Engineer: Which surface of the target does the binder cover?

Analyst: A mostly helical face of a DUF4168 domain-containing protein from Cytophagales, where hydrophobic side chains lie among amides and acidic groups. The structures and binding effects discussed here are all computed, and none is measured.

Engineer: The target sequence is MPVALSAQQIPGQQDQPVKEDFSDAEIEQFVAINMDMMPIQQAAEAKMIDAIESAGLEIERFQQLFQAQQLGNITDASEDPQEIAKFNEAGQQIMKVQEEANQEIQQMILDADMQVQTFQEISTAYQQSPVVKAKVDQILEKME

The starting design, an 87-residue minibinder, is MKRLKLKKSIRKKILLLILMGDSNIFFFLSILARMIDKIDDEDEIEEVVKSVFSFYLSAGDGISEEQAKEIYELFREVAKEVFREKQ

This is the structural model for those sequences.
Amino acid sequence: MPVALSAQQIPGQQDQPVKEDFSDAEIEQFVAINMDMMPIQQAAEAKMIDAIESAGLEIERFQQLFQAQQLGNITDASEDPQEIAKFNEAGQQIMKVQEEANQEIQQMILDADMQVQTFQEISTAYQQSPVVKAKVDQILEKME
Amino acid sequence: MKRLKLKKSIRKKILLLILMGDSNIFFFLSILARMIDKIDDEDEIEEVVKSVFSFYLSAGDGISEEQAKEIYELFREVAKEVFREKQ
């Protein structure tokens, strides 16, 4: 009889097991990279806020236009072509800032001698593996 | 542009959210800080927090009630810290 693969029935997992066998050094490096990412992400988000205001939109108005667009029709919130153009300009600048920040983060991972794939595998394991999560959390406690 | 200064305990909470896959937390905290900078009355903090948290929820795929309470309390902590530092 051929061996049948049974579906993984653990909640939150399917039939794709998560890699968990990272060295202590890899996990420590992962944490250090995430801590070093925080200033980059914070600076990028500040630039995104500046892009909204520089386009001539109040933050609250950008929020309303964004929510209408997420619901499928920005014209439910605005019939003013100039206002929609401001929203689109702000959105394009936000995307550009995000692309630049992502490139900077990828370079940081490479400069730390970690492959981007390894970084992503540890990130996934942190979210899905109690073992990897515990190892990461232990390191975070020591760094405080 | 003024960089948001946060206590170590708050930065740890933010890092934990980033590690759990929340890539947008800094954007919403930056919005929160900008709106808090515009108020003069401490009594307005809670209204601002509710507004920004509602926006945060609208941009995501939904979160558990427990996560929602934790993130809401993080927003309140940041708002109070930002307000205190501007005084």

Round 1 changes the binder's Ile18 to Ala, Arg34 to Asn and Lys38 to Phe. What happens?

Analyst: Predicted binding is reduced, and no reliable pose emerges. On the binder's second helix, Arg34 originally forms salt bridges with target Asp50 and Glu53, and Lys38 with target Glu58. Neutral replacements cannot supply that charge pairing, though shrinking the lightly engaged Ile18 could also contribute.

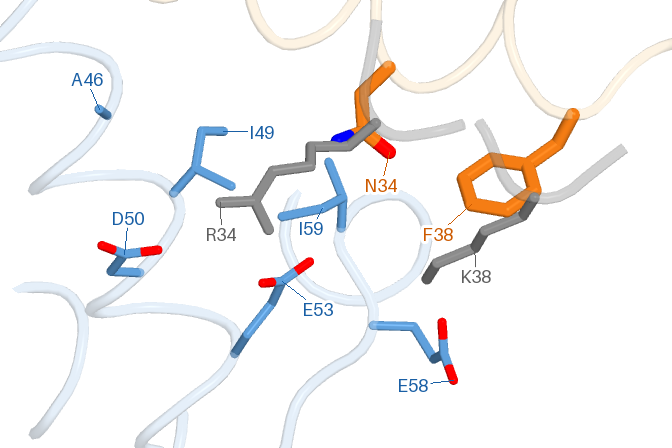
Arg34 to Asn and Lys38 to Phe near target Asp50, Glu53 and Glu58, with old side chains gray, new ones orange and target residues blue. Only one of the repeated predictions is pictured each time, with dashes for its possible hydrogen bonds; the text follows the consensus of the predictions, so the two can differ.

Engineer: Round 2 returns to the starting binder, with Leu19 to Glu, Met20 to Ala and Phe26 to Tyr?

Analyst: Computed binding goes down, again without a dependable pose. In the first helix, Leu19 rests against target Phe30, Asn34 and Tyr126, and Met20 against Tyr126. Binder Phe26, in the second, lies across target Met38, Gln41, Gln42 and Glu45. A charge beside aromatic rings looks suspect, but the substitutions are not separated here.

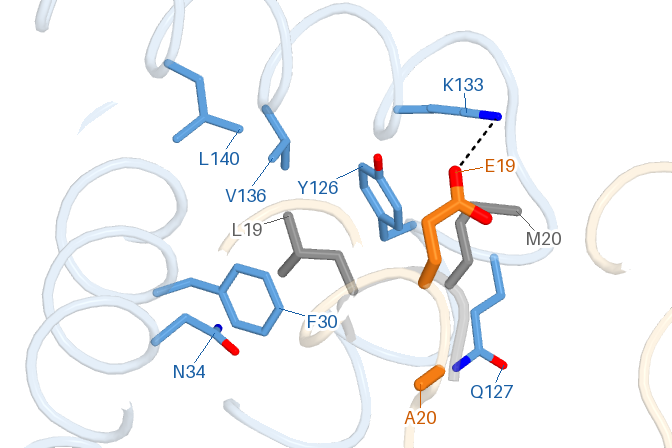
Leu19 to Glu and Met20 to Ala near target Phe30, Asn34 and Tyr126.

Engineer: And round 3, with Leu4 to Ile, Leu19 to Lys and Phe26 to Lys?

Analyst: Predicted affinity falls, and the binder's placement is uncertain. Its loop residue Leu4 only grazes target Gln42, so the likelier cause is putting charges at two hydrophobic contact positions, 19 and 26.

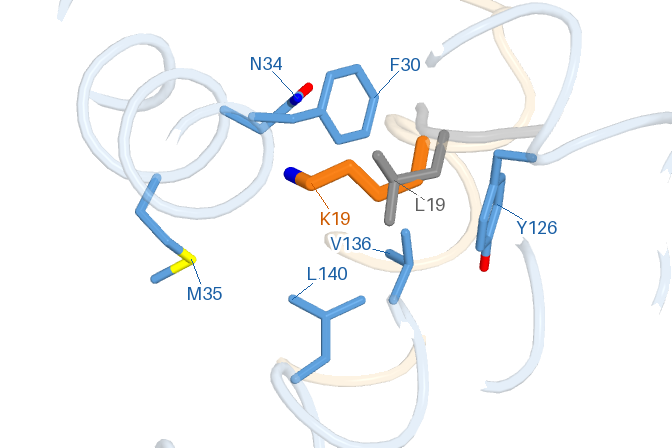
Leu19 to Lys near target Phe30, Asn34 and Tyr126.

Engineer: What does Leu19 to Glu do alone, in round 4?

Analyst: It is predicted to diminish binding, leaving no trustworthy pose. This substitution is therefore sufficient for a loss. Presumably a carboxylate sheds water at too high a cost beside target Phe30 and Tyr126, where leucine fits comfortably.

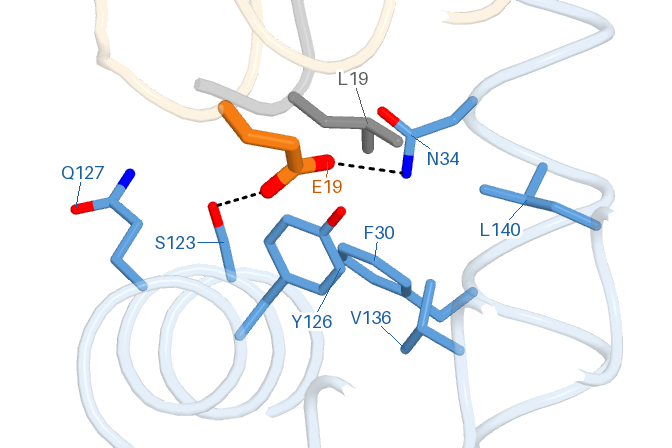
Leu19 to Glu near target Phe30, Tyr126 and Leu140.

Engineer: Round 5 brings Lys12 to Val, Leu15 to Asn and Met20 to Leu.

Analyst: Predicted binding is reduced, and the complex cannot be modelled with confidence. All three sit on the binder's first helix. Valine cannot keep Lys12's salt bridge to target Glu144, and asparagine is a polar substitute for Leu15, which nestles against target Asn34, Met38 and Leu140. Either may outweigh the milder swap at 20.

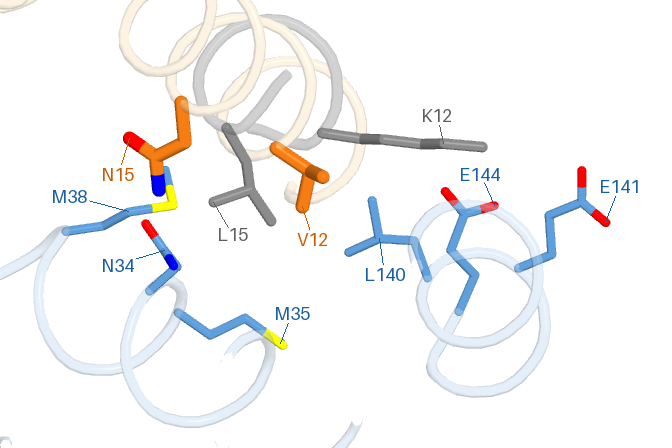
Leu15 to Asn and Lys12 to Val, laid onto the earlier pose, near target Met38, Leu140 and Glu144.

Engineer: How does Leu16 to Asp fare in round 6?

Analyst: Computed binding goes down, with no convincing pose. Binder Leu16 only brushes target Tyr126, Asp137 and Leu140, so lost packing explains little. The new negative charge may be repelled by Asp137 and poorly accommodated by its hydrophobic neighbours.

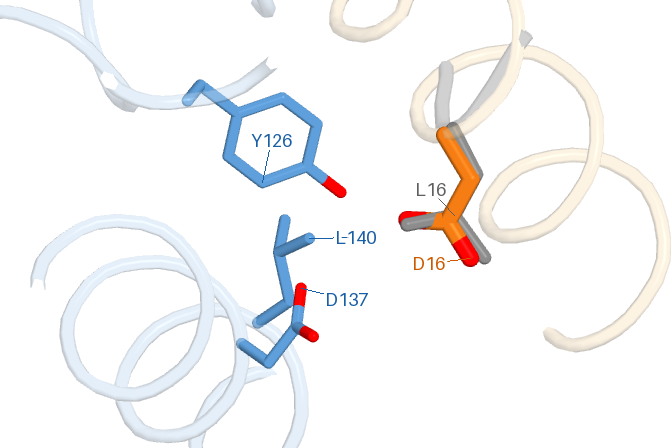
Leu16 to Asp near target Tyr126, Asp137 and Leu140.

Engineer: Round 7 combines Phe26 to Met, Ser30 to Asp and Ser58 to Leu.

Analyst: Predicted affinity falls, and the pose is unresolved. Binder position 26 loses its broad ring, position 30 gains an acid near target Glu45, and position 58, on the third helix, loses the hydroxyl available for hydrogen bonding to target Gln67. Any of these could be responsible.

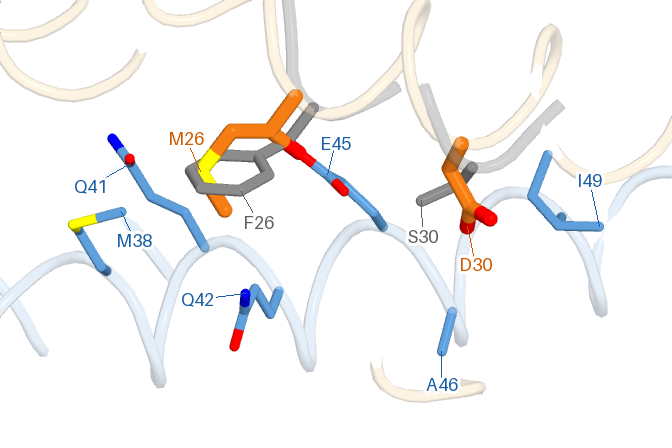
Phe26 to Met and Ser30 to Asp near target Met38, Glu45 and Ile49.

Engineer: What about round 8, with Lys8 to Glu, Leu15 to Gln and Phe27 to Met?

Analyst: Together they are predicted to diminish binding, and no firm pose results. Binder Lys8 hydrogen-bonds to the backbone of target Glu144, so glutamate could bring like charges together. Position 15 turns polar, and position 27 gives up the ring lying against target Glu45 and Met48. The starting binder remains the best design so far.

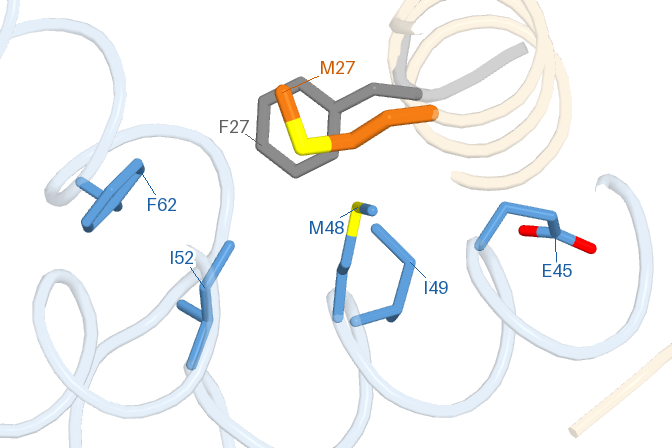
Phe27 to Met near target Glu45, Met48 and Ile49.

Engineer: Round 9 has Arg11 to Tyr.

Analyst: Predicted binding is essentially unchanged. Arginine, on the binder's first helix, skims target Met38, whereas tyrosine leans on Met38 and Gln42 and hydrogen-bonds to the latter. Elsewhere, binder Ser30 gains a hydrogen bond to target Glu45, while binder Lys12 loses packing against target Glu144. The extra contacts bring no clear benefit, and arginine stays.

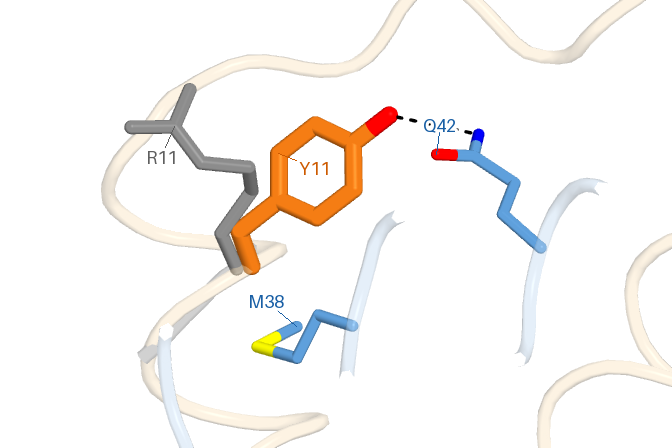
Arg11 to Tyr near target Met38 and Gln42.

Engineer: And Met35 to Arg in round 10?

Analyst: Predicted affinity rises sharply. Methionine, on the binder's second helix, simply rests against target Glu60. Arginine keeps that contact and adds a salt bridge to Glu60 and a hydrogen bond to target Gln63. Its long chain and charged tip seem well matched to this acidic spot. Binder Leu15 and Ile18 also gain packing. This becomes the best design so far.

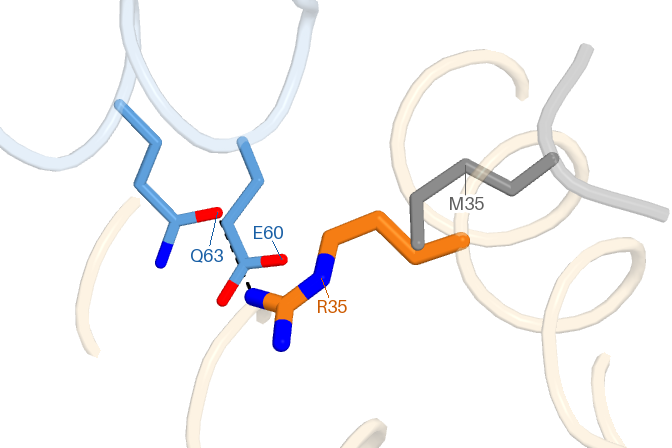
Met35 to Arg near target Glu60 and Gln63.

Engineer: Round 11 builds on that with Leu19 to Asn, Arg35 to His and Gly60 to Tyr.

Analyst: Computed binding goes down. Histidine, shorter and mostly neutral, still touches target Glu60 but loses the salt bridge and the bond to target Gln63. Asparagine hydrogen-bonds to target Asn34, yet surrenders leucine's packing on Tyr126 and Leu140. The binder's new loop tyrosine reaches target Ser6. The gains apparently fail to cover the losses, and none of these substitutions is kept.

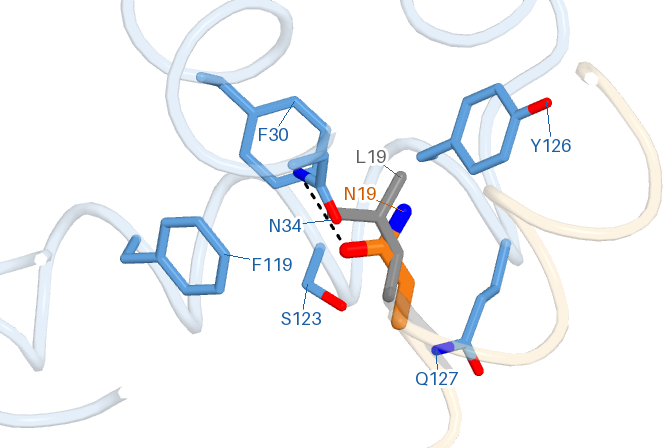
Leu19 to Asn, with the old binder laid onto the new pose, near target Phe30, Asn34 and Ser123.

Engineer: What comes of Leu16 to Pro, Leu19 to Met and Gln67 to Arg in round 12?

Analyst: Predicted binding is improved. Methionine retains leucine's contacts and also reaches target Val31 and Val136, suggesting that a longer, flexible hydrophobic chain suits this pocket. Proline, though often disruptive in helices, settles against target Tyr126. Arg67, on the binder's fourth helix, makes only glancing contact with target Gln127. Credit cannot be divided, and all three carry forward in the best design so far.

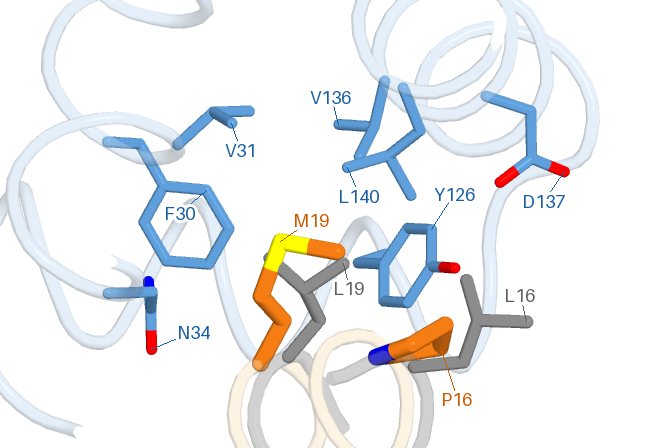
Leu19 to Met and Leu16 to Pro near target Val31, Tyr126 and Val136.

Engineer: Round 13 is Ile63 to Val.

Analyst: Computed binding stays about level. Neither side chain in this binder loop makes lasting contact with the target, which probably explains it, although binder Asn24 loses a hydrogen bond to the backbone of target Ser6. Isoleucine is retained.

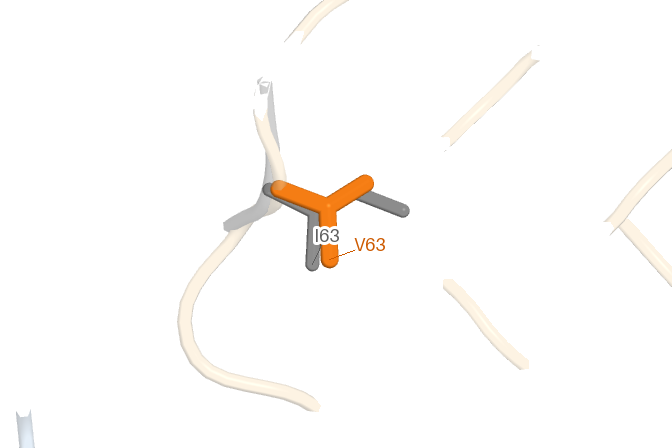
Ile63 to Val, with no target residue close enough to draw.

Engineer: In round 14, Met20 to Ala, Ser23 to Lys and Phe26 to Tyr?

Analyst: Predicted affinity holds roughly steady. Alanine preserves the packing on target Tyr126 and Gln127 and the backbone hydrogen bond to Gln127. Tyrosine covers the same target residues as phenylalanine, and the loop lysine finds a hydrogen bond to target Asn102. Binder positions 20 and 26 thus appear to tolerate these swaps, consistent with Leu19 to Glu driving the loss in round 2. The set is not adopted.

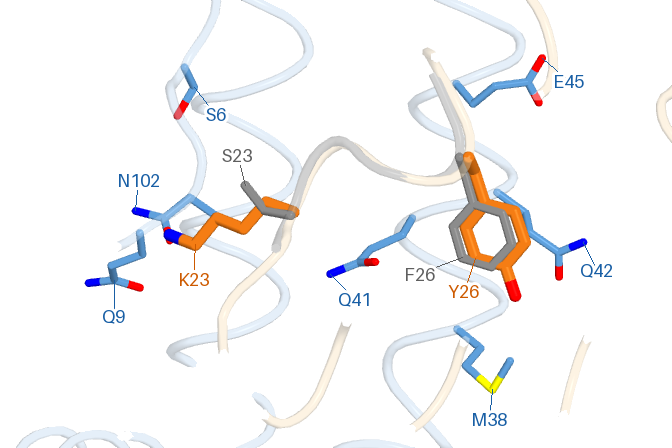
Phe26 to Tyr and Ser23 to Lys near target Met38, Gln42 and Asn102.

Engineer: Round 15 makes Asn24 to Leu, Phe27 to His and Ser58 to Thr.

Analyst: Predicted binding is reduced, and the binder shifts position. Its Phe27 contacts target Leu5, Glu45, Met48, Ile49 and Ile52, whereas histidine keeps only Glu45, adding a hydrogen bond there. Leucine trades Asn24's hydrogen bonds to target Ser6 and Gln98 for contact with Pro2, and threonine loses Ser58's backbone bond to target Gln70. The lost hydrophobic contact is a plausible cause, but is not isolated.

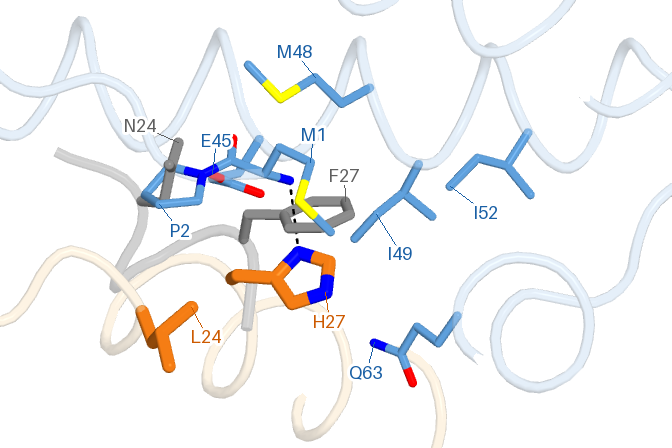
Phe27 to His and Asn24 to Leu near target Pro2, Glu45 and Met48.

Engineer: And round 16, with Leu15 to Asp, Ser23 to Pro and Phe26 to Met?

Analyst: Computed binding goes down steeply. Binder Leu15 fits against target Asn34, Met35, Met38 and Leu140, while aspartate scarcely reaches the two methionines. Methionine at binder position 26 keeps only target Glu45 of the ring's partners. Proline gains contact with target Gln8 and Gln9, but that seems little compensation for weakening two neighbouring anchors.

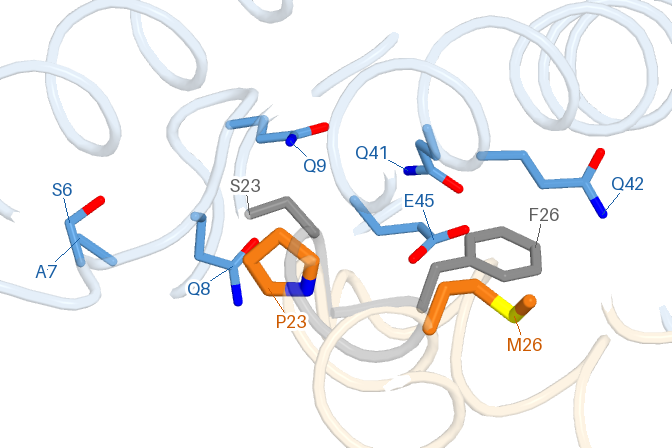
Ser23 to Pro and Phe26 to Met near target Gln8, Gln9 and Glu45.

Engineer: Which design comes out best overall?

Analyst: The one from round 12, carrying Leu16 to Pro, Leu19 to Met, Met35 to Arg and Gln67 to Arg. Its predicted binding is greatly improved over the start, and its interface is modelled with confidence.

Its sequence is MKRLKLKKSIRKKILPLIMMGDSNIFFFLSILARRIDKIDDEDEIEEVVKSVFSFYLSAGDGISEERAKEIYELFREVAKEVFREKQ

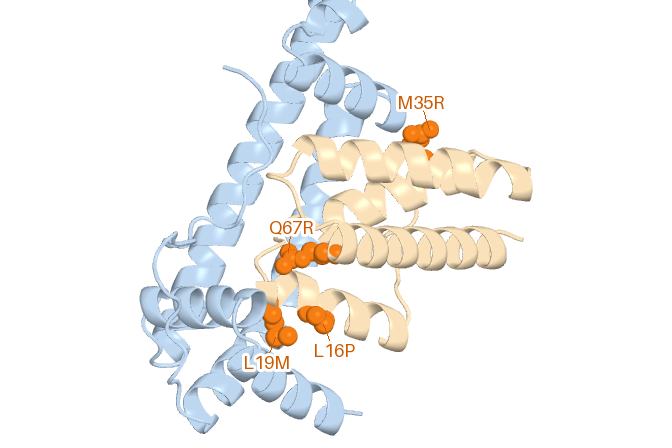
The whole final complex, with the target pale blue, the binder pale orange and the side chains that differ from the start as orange spheres.

Engineer: So what does this target want from a binder?

Analyst: The predictions favor hydrophobic anchors flanked by positive charges. On the binder's first helix, that means leucine at 15 against the target's methionines, and methionine or leucine at 19 beside target Phe30 and Tyr126. On the second, they favor phenylalanine or tyrosine at 26 and phenylalanine at 27, while Phe55 on the third covers target Phe62 and Phe66.

Arginine at binder position 35, facing target Glu60 and Gln63, gives the clearest single gain. Binder Arg34 and Lys38 add salt bridges to target Glu53 and Glu58, and Asn24 hydrogen-bonds to target Ser6 and Gln98. Binder positions 11, 20 and 63 appear more forgiving.

The firmest things to avoid are glutamate at binder position 19 and aspartate at 16, each predicted to diminish binding on its own. The predictions also disfavor polar side chains at 15 and 19 and replacing phenylalanine with methionine or lysine at 26, or with methionine or histidine at 27, though that evidence comes from combined substitutions.